This is a study of an antibody Fv, a heavy-chain variable domain paired with a light-chain one, against an Imm50 family immunity protein from Actinokineospora. The target sequence may be one domain of a longer protein. Immunity proteins generally protect bacteria from toxins.

The target sequence: MTADLTEAISGLDLINLHWDDRGAELSVSFEGPLKRPFSPDEPDHDHVRLRLSFTGVSEFRVRGWSHIPIDSATVTQTADGVEATFTGPATSAEVTARSVELLAVSTFRLAAP

The starting design, heavy-chain then light-chain: VH: EVKLLESGPGLVQPSQTLSLTCTVSGFPVALYRVSWVRQPPGKGLEWIAAIALFDRKLYNSALKSRLSINRDTSKSQVFLKMNSLQTEDTAIYFCTRGGDEPALYYWGPGTMVTVSS VL: DIQMTQSPPSLSASLGDKVTITCQASQDIRNKLAWYQQKPGKAPRQLIRYASELMLGTPSRFSGSGSGRDFSFSISNVASEDIASYYCLQYYGLLTFGAGTKLEIK

This is the structural model for those sequences.
């Protein structure tokens, strides 16, 4: 469901946008505090890193960029594919694509300062 | 640790409906694409169906009219139904998931389905 | 749908040989191709992703190459444990396997 994915990425940092020109694919990576529905790979892991892979991308727009966590994430199935919006205080990203998959989920322990 | 385990009826008769269950653990089933692949005895691998994000249901075009895939996120299970079974549907049925790319990295041990009178 | 044409359907090799298996896609699939090994009675094991990248634990005598429509998989220094069937899989669109290649040792 759309709500499950939105909940999974809400409050995470948007840390990477990667365009793979070999496949016309966009990867969007997030990381932040470990939360449901994810379980730690090891008992002391307190953070999660994940990647969304969009394929068949027809539009991609970014206004501003920062490491500030995303306030709002919406990923919605449409008749023709998917639409995603990721919005934070200094970042707005919009994606239109044929499909999206969740890939590369891992957990880690944040190093102490 | 990612695990997938298939279960099914073993022996079924022609014209009946096949019902298969894939029970998964180690990942949230609602967020990952889970696929079914079959292999008739002595023959090659055939991808047949998947369920992905947003309950998107993907089917092998040759089999689409006979297939239905669903999932129950609270039970961490994916279900495959295939109507109008014929002897040609005799195969080992695997459930699978991708790794860090969409190719199929994690596999269950498979369950044998024999369609016979 | 994307068809994968895999050849040969079977190979017979001596220990230490180099063997090559090919897959041709019906359209450009970029580098979205994987190779699998399947031993009798077992689930397939992914050996290669992105046409040429070895998965963790794949012996270095295995290799893959190609892009677009034409792909090759090779085993150098064939060993007895390499007796298996080998499959390509395209994952650019809906997943499609090649028909497979059975490797036997003479």
């Amino acid at each position: 469901m759309t709500a499950d994915l939105t909940e999974a990425i809400s409050g995470l940092d948007l840390i990477n946008l990667h365009w793979d020109d070999r496949g016309a694919e966009l990867s969007v990576s997030f990381e932040g505090p470990l939360k449901r529905p994810f379980s730690p790979d090891e008992p002391d892991h307190d953070h999660v890193r994940l990647r969304l892979s969009f394929t068949g991308v027809s539009e991609f727009r970014v206004r501003g960029w920062s490491h500030i966590p995303i306030d709002s994430a919406t990923v919605t199935q449409t008749a023709d594919g998917v639409e995603a919006t990721f919005t934070g205080p200094a970042t707005s990203a919009e994606v239109t694509a044929r499909s999206v998959e969740l890939l590369a989920v891992s957990t880690f322990r944040l190093a102490a300062p | 640790e990612v695990k997938l385990l298939e279960s099914g009826p073993g022996l079924v008769q022609p014209s009946q409906t096949l019902s298969l269950t894939c029970t998964v653990s180690g990942f949230p089933v609602a967020l990952y694409r889970v696929s079914w692949v079959r292999q008739p005895p002595g023959k090659g691998l055939e991808w047949i169906a998947a369920i992905a994000l947003f309950d998107r249901k993907l089917y092998n075009s040759a089999l689409k009219s006979r297939l239905s895939i669903n999932r129950d996120t609270s039970k961490s299970q994916v279900f495959l139904k295939m109507n109008s079974l014929q002897t040609e549907d005799t195969a080992i049925y695997f459930c699978t998931r991708g790794g860090d790319e969409p190719a199929l990295y994690y596999w269950g041990p498979g369950t044998m389905v024999t369609v016979s009178s | 749908d994307i068809q994968m044409t895999q050849s040969p359907p079977s190979l017979s090799a001596s220990l230490g040989d180099k063997v090559t298996i090919t897959c041709q896609a019906s359209q450009d699939i970029r580098n979205k191709l994987a190779w699998y090994q399947q031993k009798p009675g077992k689930a397939p094991r992914q050996l290669i992703r992105y046409a040429s990248e070895l998965m963790l634990g794949t012996p270095s005598r295995f290799s893959g190459s190609g892009s677009g429509r034409d792909f090759s998989f090779s085993i150098s220094n064939v060993a007895s444990e390499d007796i298996a069937s080998y499959y390509c899989l395209q994952y650019y669109g809906l997943l499609t396997f090649g028909a497979g290649t059975k490797l036997e040792i003479k």

Structures and binding outcomes here are all computed, so every effect is a prediction, not a measurement. Numbering runs sequentially along each chain as shown, not by an antibody scheme.

In the starting model, the heavy-chain does most of the work. In CDR-H1, Pro28 rests on the target's Pro37, Leu31 touches Asp4 and Leu102, Tyr32 touches Leu102 and Val105, and Arg33 forms a salt bridge with Glu101. In CDR-H2, Leu53 meets Leu5, Val100 and Glu101, Phe54 sits among Met1, Thr2, Val75, Gln77, Val82 and Val100, and Arg56 lies against Gln77. In CDR-H3, the backbone of Asp100 hydrogen-bonds to Arg51, and the residue also touches Ala104. From the light-chain, Lys32 in CDR-L1 forms a salt bridge with the target's Glu25.

This design is the first parent sequence. Each step edits the parent sequence, and an edit is carried forward only if the variant replaces it.

## Step 1: heavy-chain Arg33Tyr with Pro102Lys

Hey, heavy-chain Arg33Tyr in CDR-H1 together with Pro102Lys in CDR-H3: good idea or bad idea for binding?

Result: Bad idea; predicted binding drops by a large margin, and the parent sequence stays. Arg33 holds a salt bridge to the target's Glu101, while Pro102 only grazes Glu101 and Leu103. The variant has no reliable modelled placement, so its new contacts cannot be read. Tyrosine carries no positive charge to pair with Glu101, which probably hurts, but the two edits are not separated.

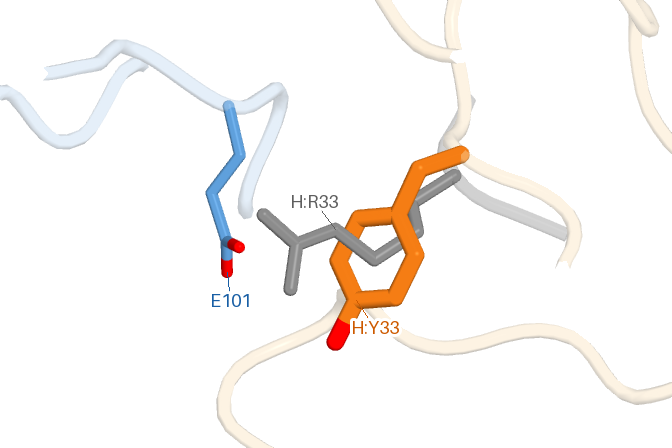
Close-up of heavy-chain Arg33Tyr, with the old side chain gray, the new one orange and the target's Glu101 blue. Dashes in these pictures mark polar contacts in a single prediction; the description keeps to bonds found in a majority of the models.

## Step 2: heavy-chain Leu31Gly with light-chain Arg30Lys

Does pairing heavy-chain Leu31Gly in CDR-H1 with light-chain Arg30Lys in CDR-L1 weaken or strengthen binding to the target?

Result: It weakens it, by a large predicted margin, and the parent sequence stays. Leu31 touches the target's Asp4 and Leu102; Arg30 lies loosely near Asp21, Arg22 and Gly23. The model cannot place the variant dependably. Glycine has no side chain to replace leucine's greasy contact, a likely cost, though the light-chain edit may contribute.

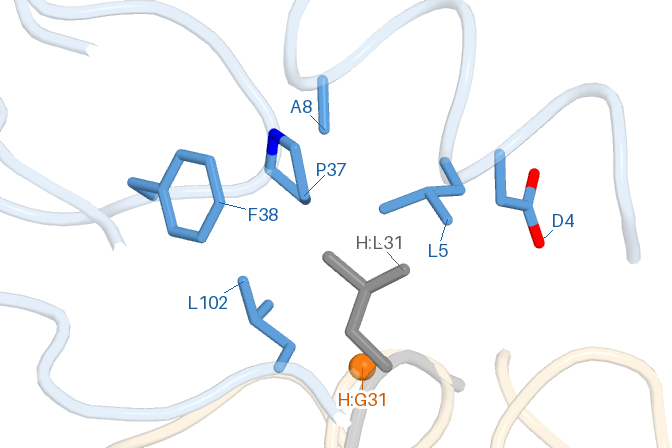
Close-up of heavy-chain Leu31Gly laid onto the earlier design's pose, with the target's Asp4, Leu5, Ala8, Pro37, Phe38 and Leu102.

## Step 3: heavy-chain Gly99Tyr

If you have time, could you check whether heavy-chain Gly99Tyr in CDR-H3 gives the target a stronger partner than the parent sequence?

Result: No, an equivalent one, as far as the prediction can tell. The parent sequence stays. Gly99 lies at the margin of the interface, near the target's Leu103 and Ala104, and Tyr99 has the same faint contacts despite its bulk. Elsewhere, heavy-chain Leu53 loses its contact with Glu101. The added ring seems to find little to hold.

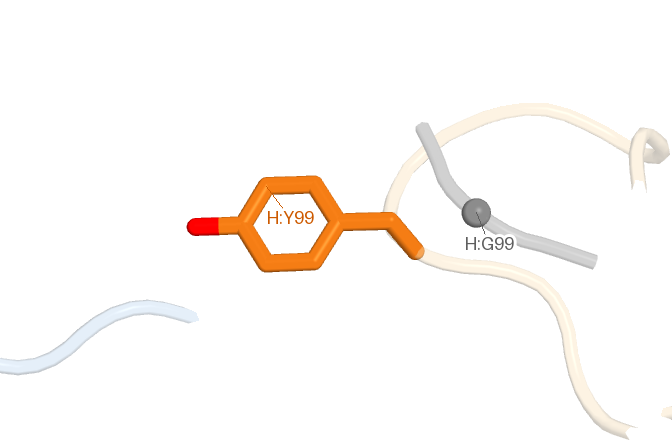
Close-up of heavy-chain Gly99Tyr, with no target residue close enough to be drawn.

## Step 4: heavy-chain Leu31His

Answer with up, down, or flat: how does heavy-chain Leu31His, in CDR-H1, affect binding?

Result: Down, and far down, in the prediction. The parent sequence stays. Leu31 sits against the target's Asp4 and Leu102, and no dependable pose shows where His31 would go. Histidine is more polar than leucine, so it may be a poorer match for the greasy Leu102.

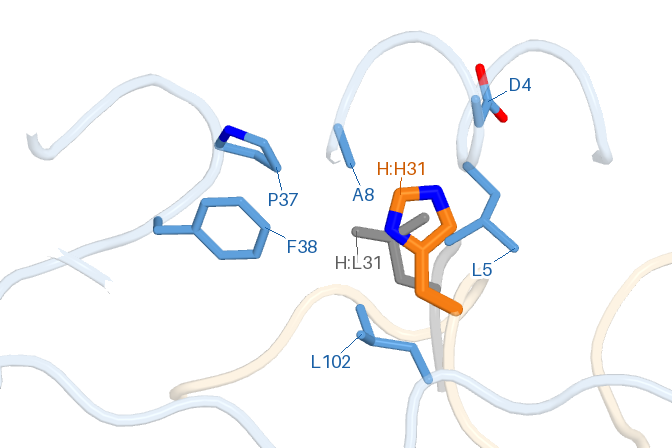
Close-up of heavy-chain Leu31His, with the target's Asp4, Leu5, Ala8, Pro37, Phe38 and Leu102.

## Step 5: heavy-chain Tyr32Ser

Hey, heavy-chain Tyr32Ser in CDR-H1: good idea or bad idea for binding?

Result: Neither, really. Predicted binding holds about steady, and the parent sequence stays. Tyr32 touches the target's Leu102 and Val105, whereas the small, polar Ser32 keeps no lasting contact. The modelled pose also shifts. The lost contacts alone would suggest a penalty, so they do not explain the even result.

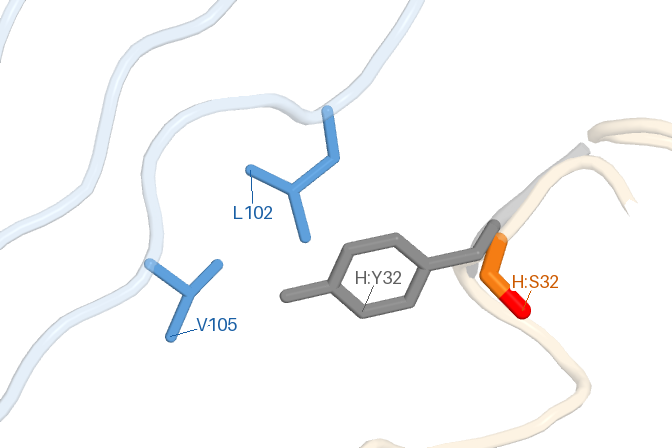
Close-up of heavy-chain Tyr32Ser, with the target's Leu102 and Val105.

## Step 6: heavy-chain Pro28Met

Does heavy-chain Pro28Met, at the start of CDR-H1, weaken or strengthen binding to the target?

Result: It weakens it, with a large predicted loss. The parent sequence stays. Pro28 rests on the target's Pro37; the model offers no trustworthy position for Met28. Both side chains are nonpolar, so greasiness alone does not account for the drop, and the contacts leave the cause open.

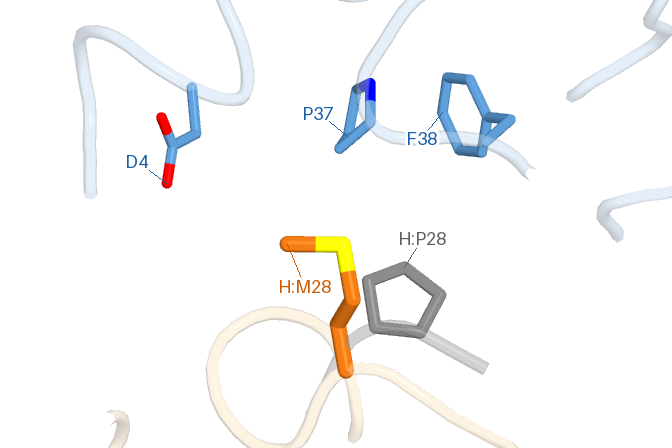
Close-up of heavy-chain Pro28Met, with the target's Asp4, Pro37 and Phe38.

## Step 7: heavy-chain Arg33Leu with light-chain Arg30Ile

If you have time, could you check whether heavy-chain Arg33Leu in CDR-H1 plus light-chain Arg30Ile in CDR-L1 gives the target a stronger partner than the parent sequence?

Result: No, a much weaker one, by prediction, so the parent sequence stays. Arg33 forms the salt bridge with the target's Glu101, and light-chain Arg30 hovers near Asp21, Arg22 and Gly23. The variant's pose is too uncertain to read. Both edits remove a positive charge, and losing the one facing Glu101 is a plausible cost, but their shares cannot be divided.

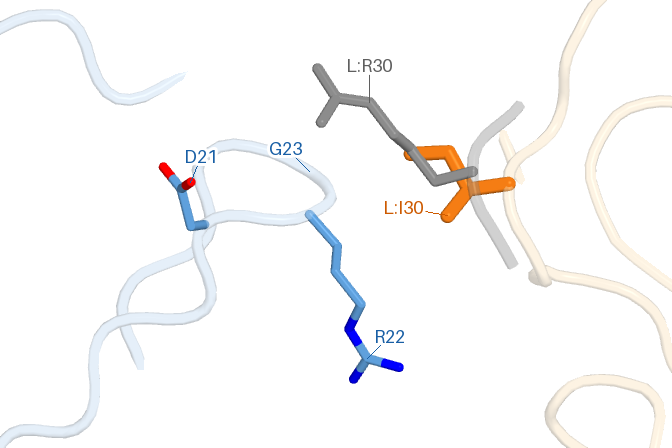
Close-up of light-chain Arg30Ile, with the target's Asp21, Arg22 and Gly23.

## Step 8: heavy-chain Asp100Leu

Answer with up, down, or flat: how does heavy-chain Asp100Leu, in CDR-H3, affect binding?

Result: Down, plainly, in the prediction. The parent sequence stays. The backbone of Asp100 hydrogen-bonds to the target's Arg51, and the residue also touches Ala104. Leu100 has no dependable modelled pose. Leucine lacks aspartate's negative charge, which probably suits a place beside a positive arginine.

## Step 9: heavy-chain Leu31Gly with light-chain Asn31Arg

Hey, heavy-chain Leu31Gly in CDR-H1 with light-chain Asn31Arg in CDR-L1: good idea or bad idea for binding?

Result: Bad idea; predicted binding falls sharply, and the parent sequence stays. Heavy-chain Leu31 touches the target's Asp4 and Leu102, and light-chain Asn31 just reaches Arg22. The variant cannot be placed with confidence. Glycine again gives up leucine's side chain, and a new arginine near Arg22 could add repulsion between like charges; either may matter.

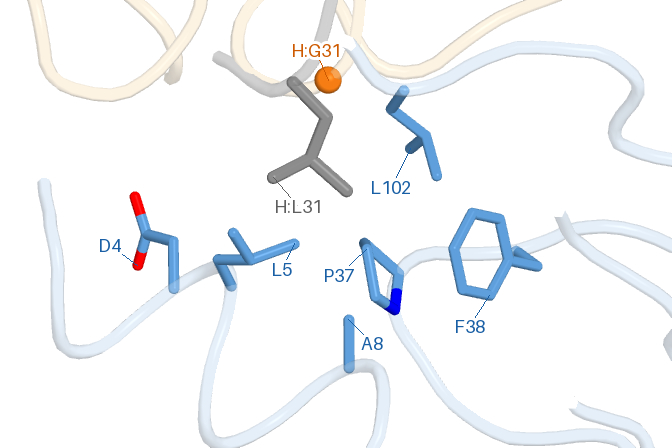
Close-up of heavy-chain Leu31Gly laid onto the earlier design's pose, with the target's Asp4, Leu5, Ala8, Pro37, Phe38 and Leu102.

## Step 10: heavy-chain Pro28Trp with Phe54Leu

Does combining heavy-chain Pro28Trp in CDR-H1 with Phe54Leu in CDR-H2 weaken or strengthen binding to the target?

Result: Neither; it is about steady in the prediction, and the parent sequence stays. Pro28 touches the target's Pro37, and the larger Trp28 also reaches Asp4 and Glu7. Leu54 keeps Phe54's contacts with Thr2, Gln77, Val82 and Val100 but gives up Met1 and Val75. Light-chain Arg30 also comes close to Arg22, a like charge. Gains and losses may offset, though the pair hides each edit's own effect.

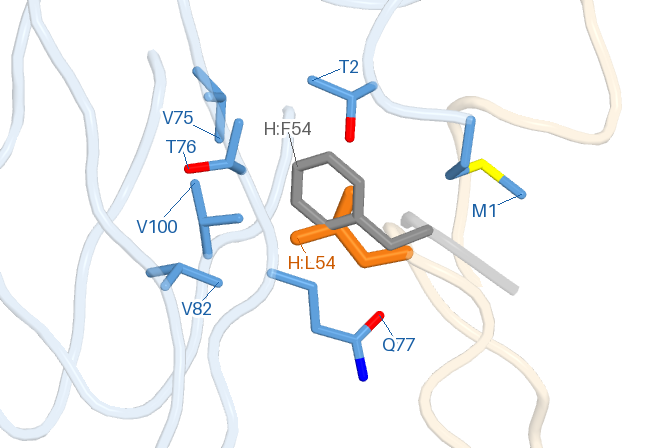
Close-up of heavy-chain Phe54Leu, with the target's Met1, Thr2, Val75, Thr76, Gln77, Val82 and Val100.

## Step 11: heavy-chain Pro28Phe

If you have time, could you check whether heavy-chain Pro28Phe, in CDR-H1, gives the target a stronger partner than the parent sequence?

Result: No, a far weaker one, by prediction. The parent sequence stays. Pro28 sits on the target's Pro37, and Phe28 has no pose worth trusting. Since Trp28 holds steady alongside another edit, neither bulk nor aromaticity explains this loss, and the contacts do not settle it.

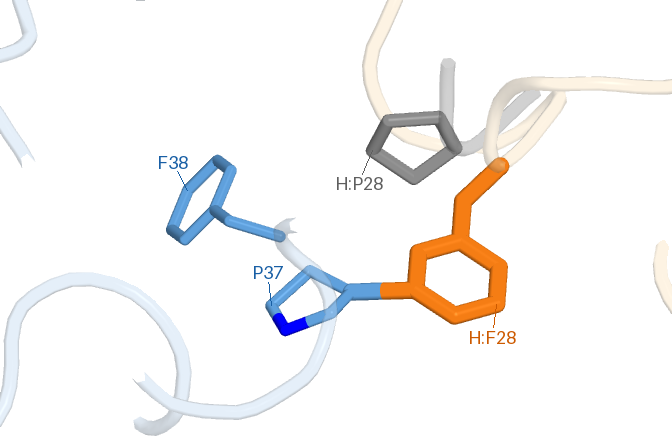
Close-up of heavy-chain Pro28Phe, with the target's Pro37 and Phe38.

## Step 12: heavy-chain Pro102Ala

Answer with up, down, or flat: how does heavy-chain Pro102Ala, in CDR-H3, affect binding?

Result: Flat, or nearly so, in the prediction. The parent sequence stays. Pro102 makes only slight contact with the target's Glu101 and Leu103, and the smaller Ala102 makes none that lasts. Heavy-chain Leu53 also loses its contact with Glu101. Trimming a side chain that does little probably costs little.

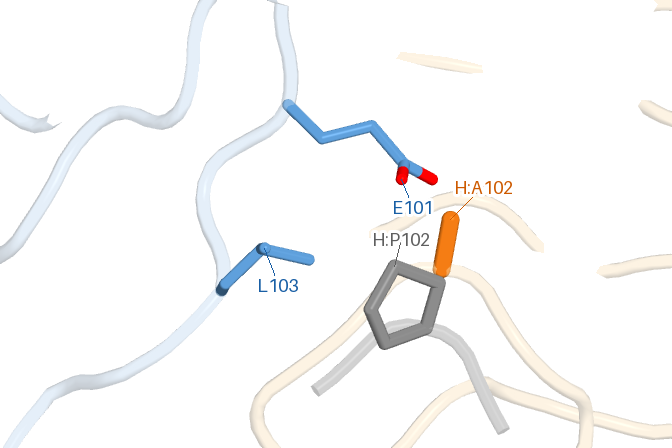
Close-up of heavy-chain Pro102Ala, with the target's Glu101 and Leu103.

## Step 13: heavy-chain Leu31Tyr with light-chain Tyr92Gly

Hey, heavy-chain Leu31Tyr in CDR-H1 with light-chain Tyr92Gly in CDR-L3: good idea or bad idea for binding?

Result: Good idea; predicted affinity rises by a large margin. Both edits are carried forward in the new parent sequence. Leu31 touches the target's Asp4 and Leu102. Tyr31 touches Ala3, Leu5, Ala8, Pro37 and Leu102, and its side chain hydrogen-bonds to the backbone of Asp4. Light-chain residue 92 has no steady target contact before or after.

The pose shifts too: heavy-chain Ala30 meets Ala3, the Thr73 side chain hydrogen-bonds to Met1's backbone, and light-chain Arg30 forms a salt bridge with Glu25, while Leu53 loses Glu101. Tyrosine's size and its ability to hydrogen-bond plausibly help, but the pair is not separated.

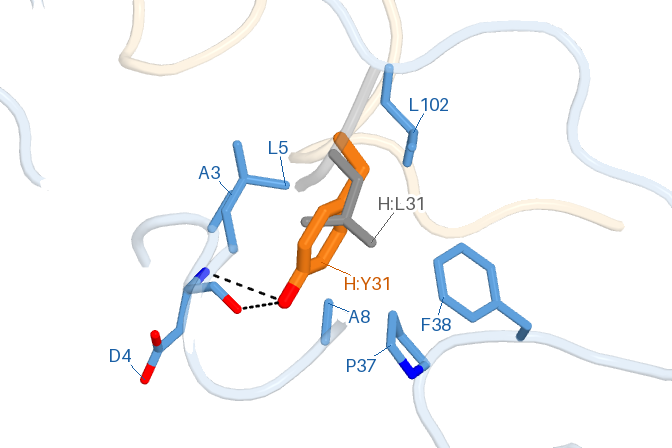
Close-up of heavy-chain Leu31Tyr, with the target's Ala3, Asp4, Leu5, Ala8, Pro37, Phe38 and Leu102.

## Step 14: heavy-chain Tyr32Phe

Does heavy-chain Tyr32Phe, in CDR-H1, weaken or strengthen binding to the target?

Result: Neither; the prediction is about steady, and the parent sequence stays. In this parent, Tyr32 touches the target's Val105; Phe32 touches Val105 and Leu102. The edit removes a hydroxyl but keeps the ring, and the hydroxyl is apparently not needed here.

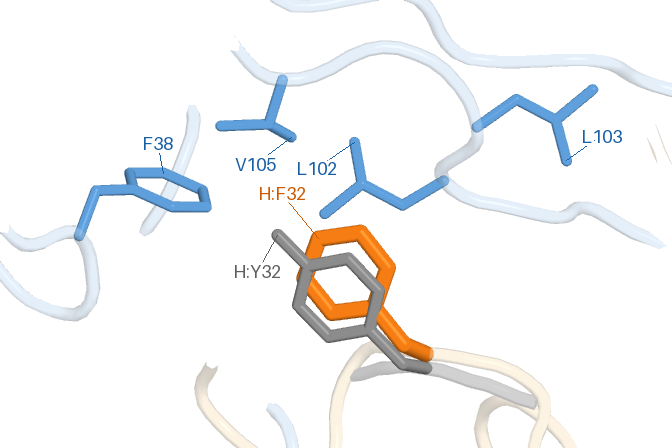
Close-up of heavy-chain Tyr32Phe, with the target's Phe38, Leu102, Leu103 and Val105.

## Step 15: heavy-chain Tyr31Leu with Gly99Tyr

If you have time, could you check whether heavy-chain Tyr31Leu in CDR-H1 with Gly99Tyr in CDR-H3 gives the target a stronger partner than the parent sequence?

Result: No, a plainly weaker one, by prediction. The parent sequence stays. Leu31 keeps the target's Leu5 and Leu102 but loses Ala3, Ala8, Pro37 and the hydrogen bond to Asp4's backbone. Residue 99 moves from faint contact with Ala104 to faint contact with Leu103. Ala30 and Thr73 lose their contacts with Ala3 and Met1, while Phe54 gains Thr2 and Val75. Leucine cannot hydrogen-bond through its side chain, a likely part of the loss, but Gly99Tyr may share the blame.

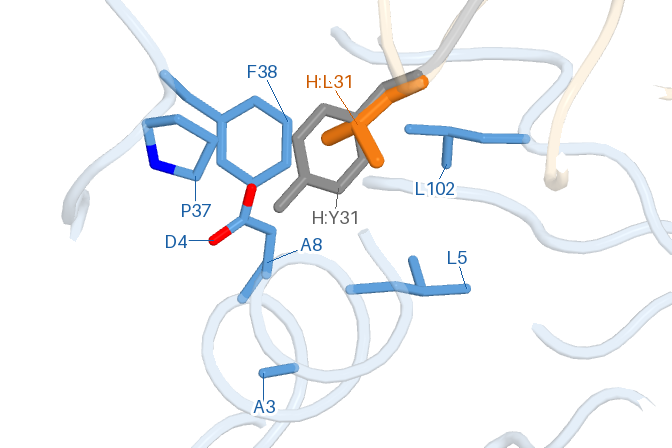
Close-up of heavy-chain Tyr31Leu, with the target's Ala3, Asp4, Leu5, Ala8, Pro37, Phe38 and Leu102.

## Step 16: heavy-chain Tyr32Phe with Gly99Tyr

Answer with up, down, or flat: how does heavy-chain Tyr32Phe in CDR-H1 with Gly99Tyr in CDR-H3 affect binding?

Result: Down, plainly, in the prediction. The parent sequence stays. Phe32 keeps the target's Val105 and adds Leu102, while Tyr99 brushes Leu103 and Ala104 where Gly99 brushes only Ala104. These contacts do not explain a loss. Tyr32Phe alone is about even in this parent, so suspicion falls on Gly99Tyr or on the combination.

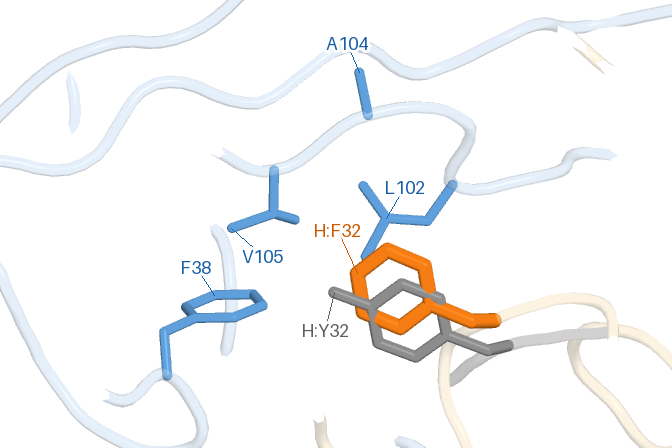
Close-up of heavy-chain Tyr32Phe, with the target's Phe38, Leu102, Ala104 and Val105.

## Step 17: heavy-chain Gly99Tyr

Hey, heavy-chain Gly99Tyr in CDR-H3, now in the parent sequence with Tyr31: good idea or bad idea for binding?

Result: Bad idea; predicted binding plainly drops, and the parent sequence stays. Tyr99 has only faint contact with the target's Leu103 and Ala104. Leu53 regains Glu101 and Phe54 gains Leu5, so the contacts do not explain the loss. The same edit is about neutral in the starting design, which shows that its effect depends on the surrounding sequence or pose.

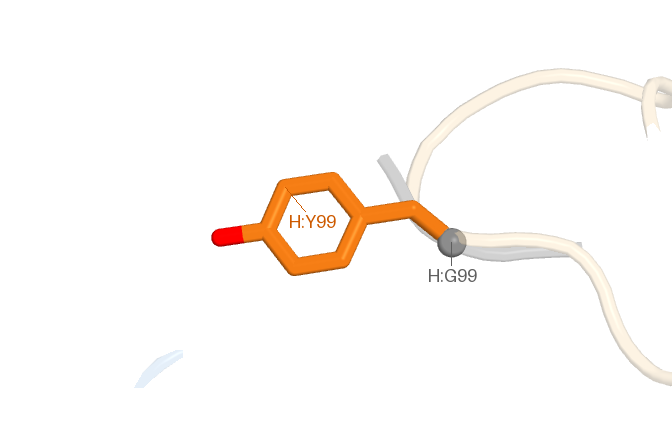
Close-up of heavy-chain Gly99Tyr, with no target residue close enough to be drawn.

## Step 18: heavy-chain Phe54Tyr

Does heavy-chain Phe54Tyr, in CDR-H2, weaken or strengthen binding to the target?

Result: It strengthens it, plainly, in the prediction, and the edit is carried forward. Phe54 touches the target's Gln77, Val82 and Val100; Tyr54 keeps Gln77 and Val82 but not Val100. The contact list therefore does not show the gain. Tyrosine keeps the aromatic ring and adds a polar hydroxyl, which may suit a site with both polar Gln77 and greasy Val82.

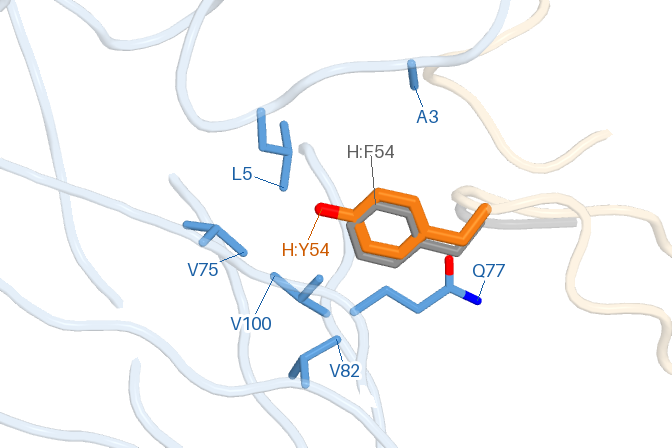
Close-up of heavy-chain Phe54Tyr, with the target's Ala3, Leu5, Val75, Gln77, Val82 and Val100.

## The final design

The best design overall carries heavy-chain Leu31Tyr and Phe54Tyr with light-chain Tyr92Gly. It is predicted to bind far better than the starting design, through an interface modelled with moderate confidence.

The final sequence, heavy-chain then light-chain: VH: EVKLLESGPGLVQPSQTLSLTCTVSGFPVAYYRVSWVRQPPGKGLEWIAAIALYDRKLYNSALKSRLSINRDTSKSQVFLKMNSLQTEDTAIYFCTRGGDEPALYYWGPGTMVTVSS VL: DIQMTQSPPSLSASLGDKVTITCQASQDIRNKLAWYQQKPGKAPRQLIRYASELMLGTPSRFSGSGSGRDFSFSISNVASEDIASYYCLQYGGLLTFGAGTKLEIK

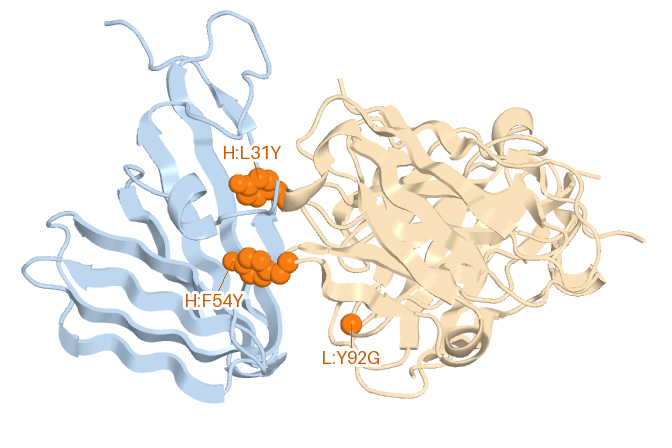
The whole final complex, with the target pale blue, the binder pale orange and the side chains that differ from the start shown as orange spheres.

## What this target wants from a binder

The predictions favor a heavy-chain-led interface with a large, aromatic side chain at position 31 that can also hydrogen-bond. Tyr31 reaches the target's Ala3, Leu5, Ala8, Pro37 and Leu102 and bonds to Asp4's backbone. Histidine does far worse there, as does glycine in two pairings. Tyrosine's own gain arrives with light-chain Tyr92Gly, so its share is uncertain.

At heavy-chain 54, tyrosine is favored over phenylalanine beside Gln77 and Val82; leucine is tested only in a pair that comes out even. Position 33 appears to need arginine's positive charge opposite Glu101, though both replacements come with other edits. Aspartate is favored over leucine at 100, near Arg51. Proline is the safe choice at 28: methionine and phenylalanine lose heavily, and tryptophan holds only alongside Phe54Leu.

Heavy-chain 32 is forgiving, accepting serine in the starting design and phenylalanine in the later one. Alanine is tolerated at 102. Glycine is preferable to tyrosine at 99 once Tyr31 is present. On the light-chain, Arg30 and Lys32 place positive charge near the target's acidic Asp20 and Glu25. Keeping that charge is sensible, but no step tests either residue alone. What to avoid, then, is losing the charges at heavy-chain 33 and 100, shrinking residue 31, or adding bulk at 99.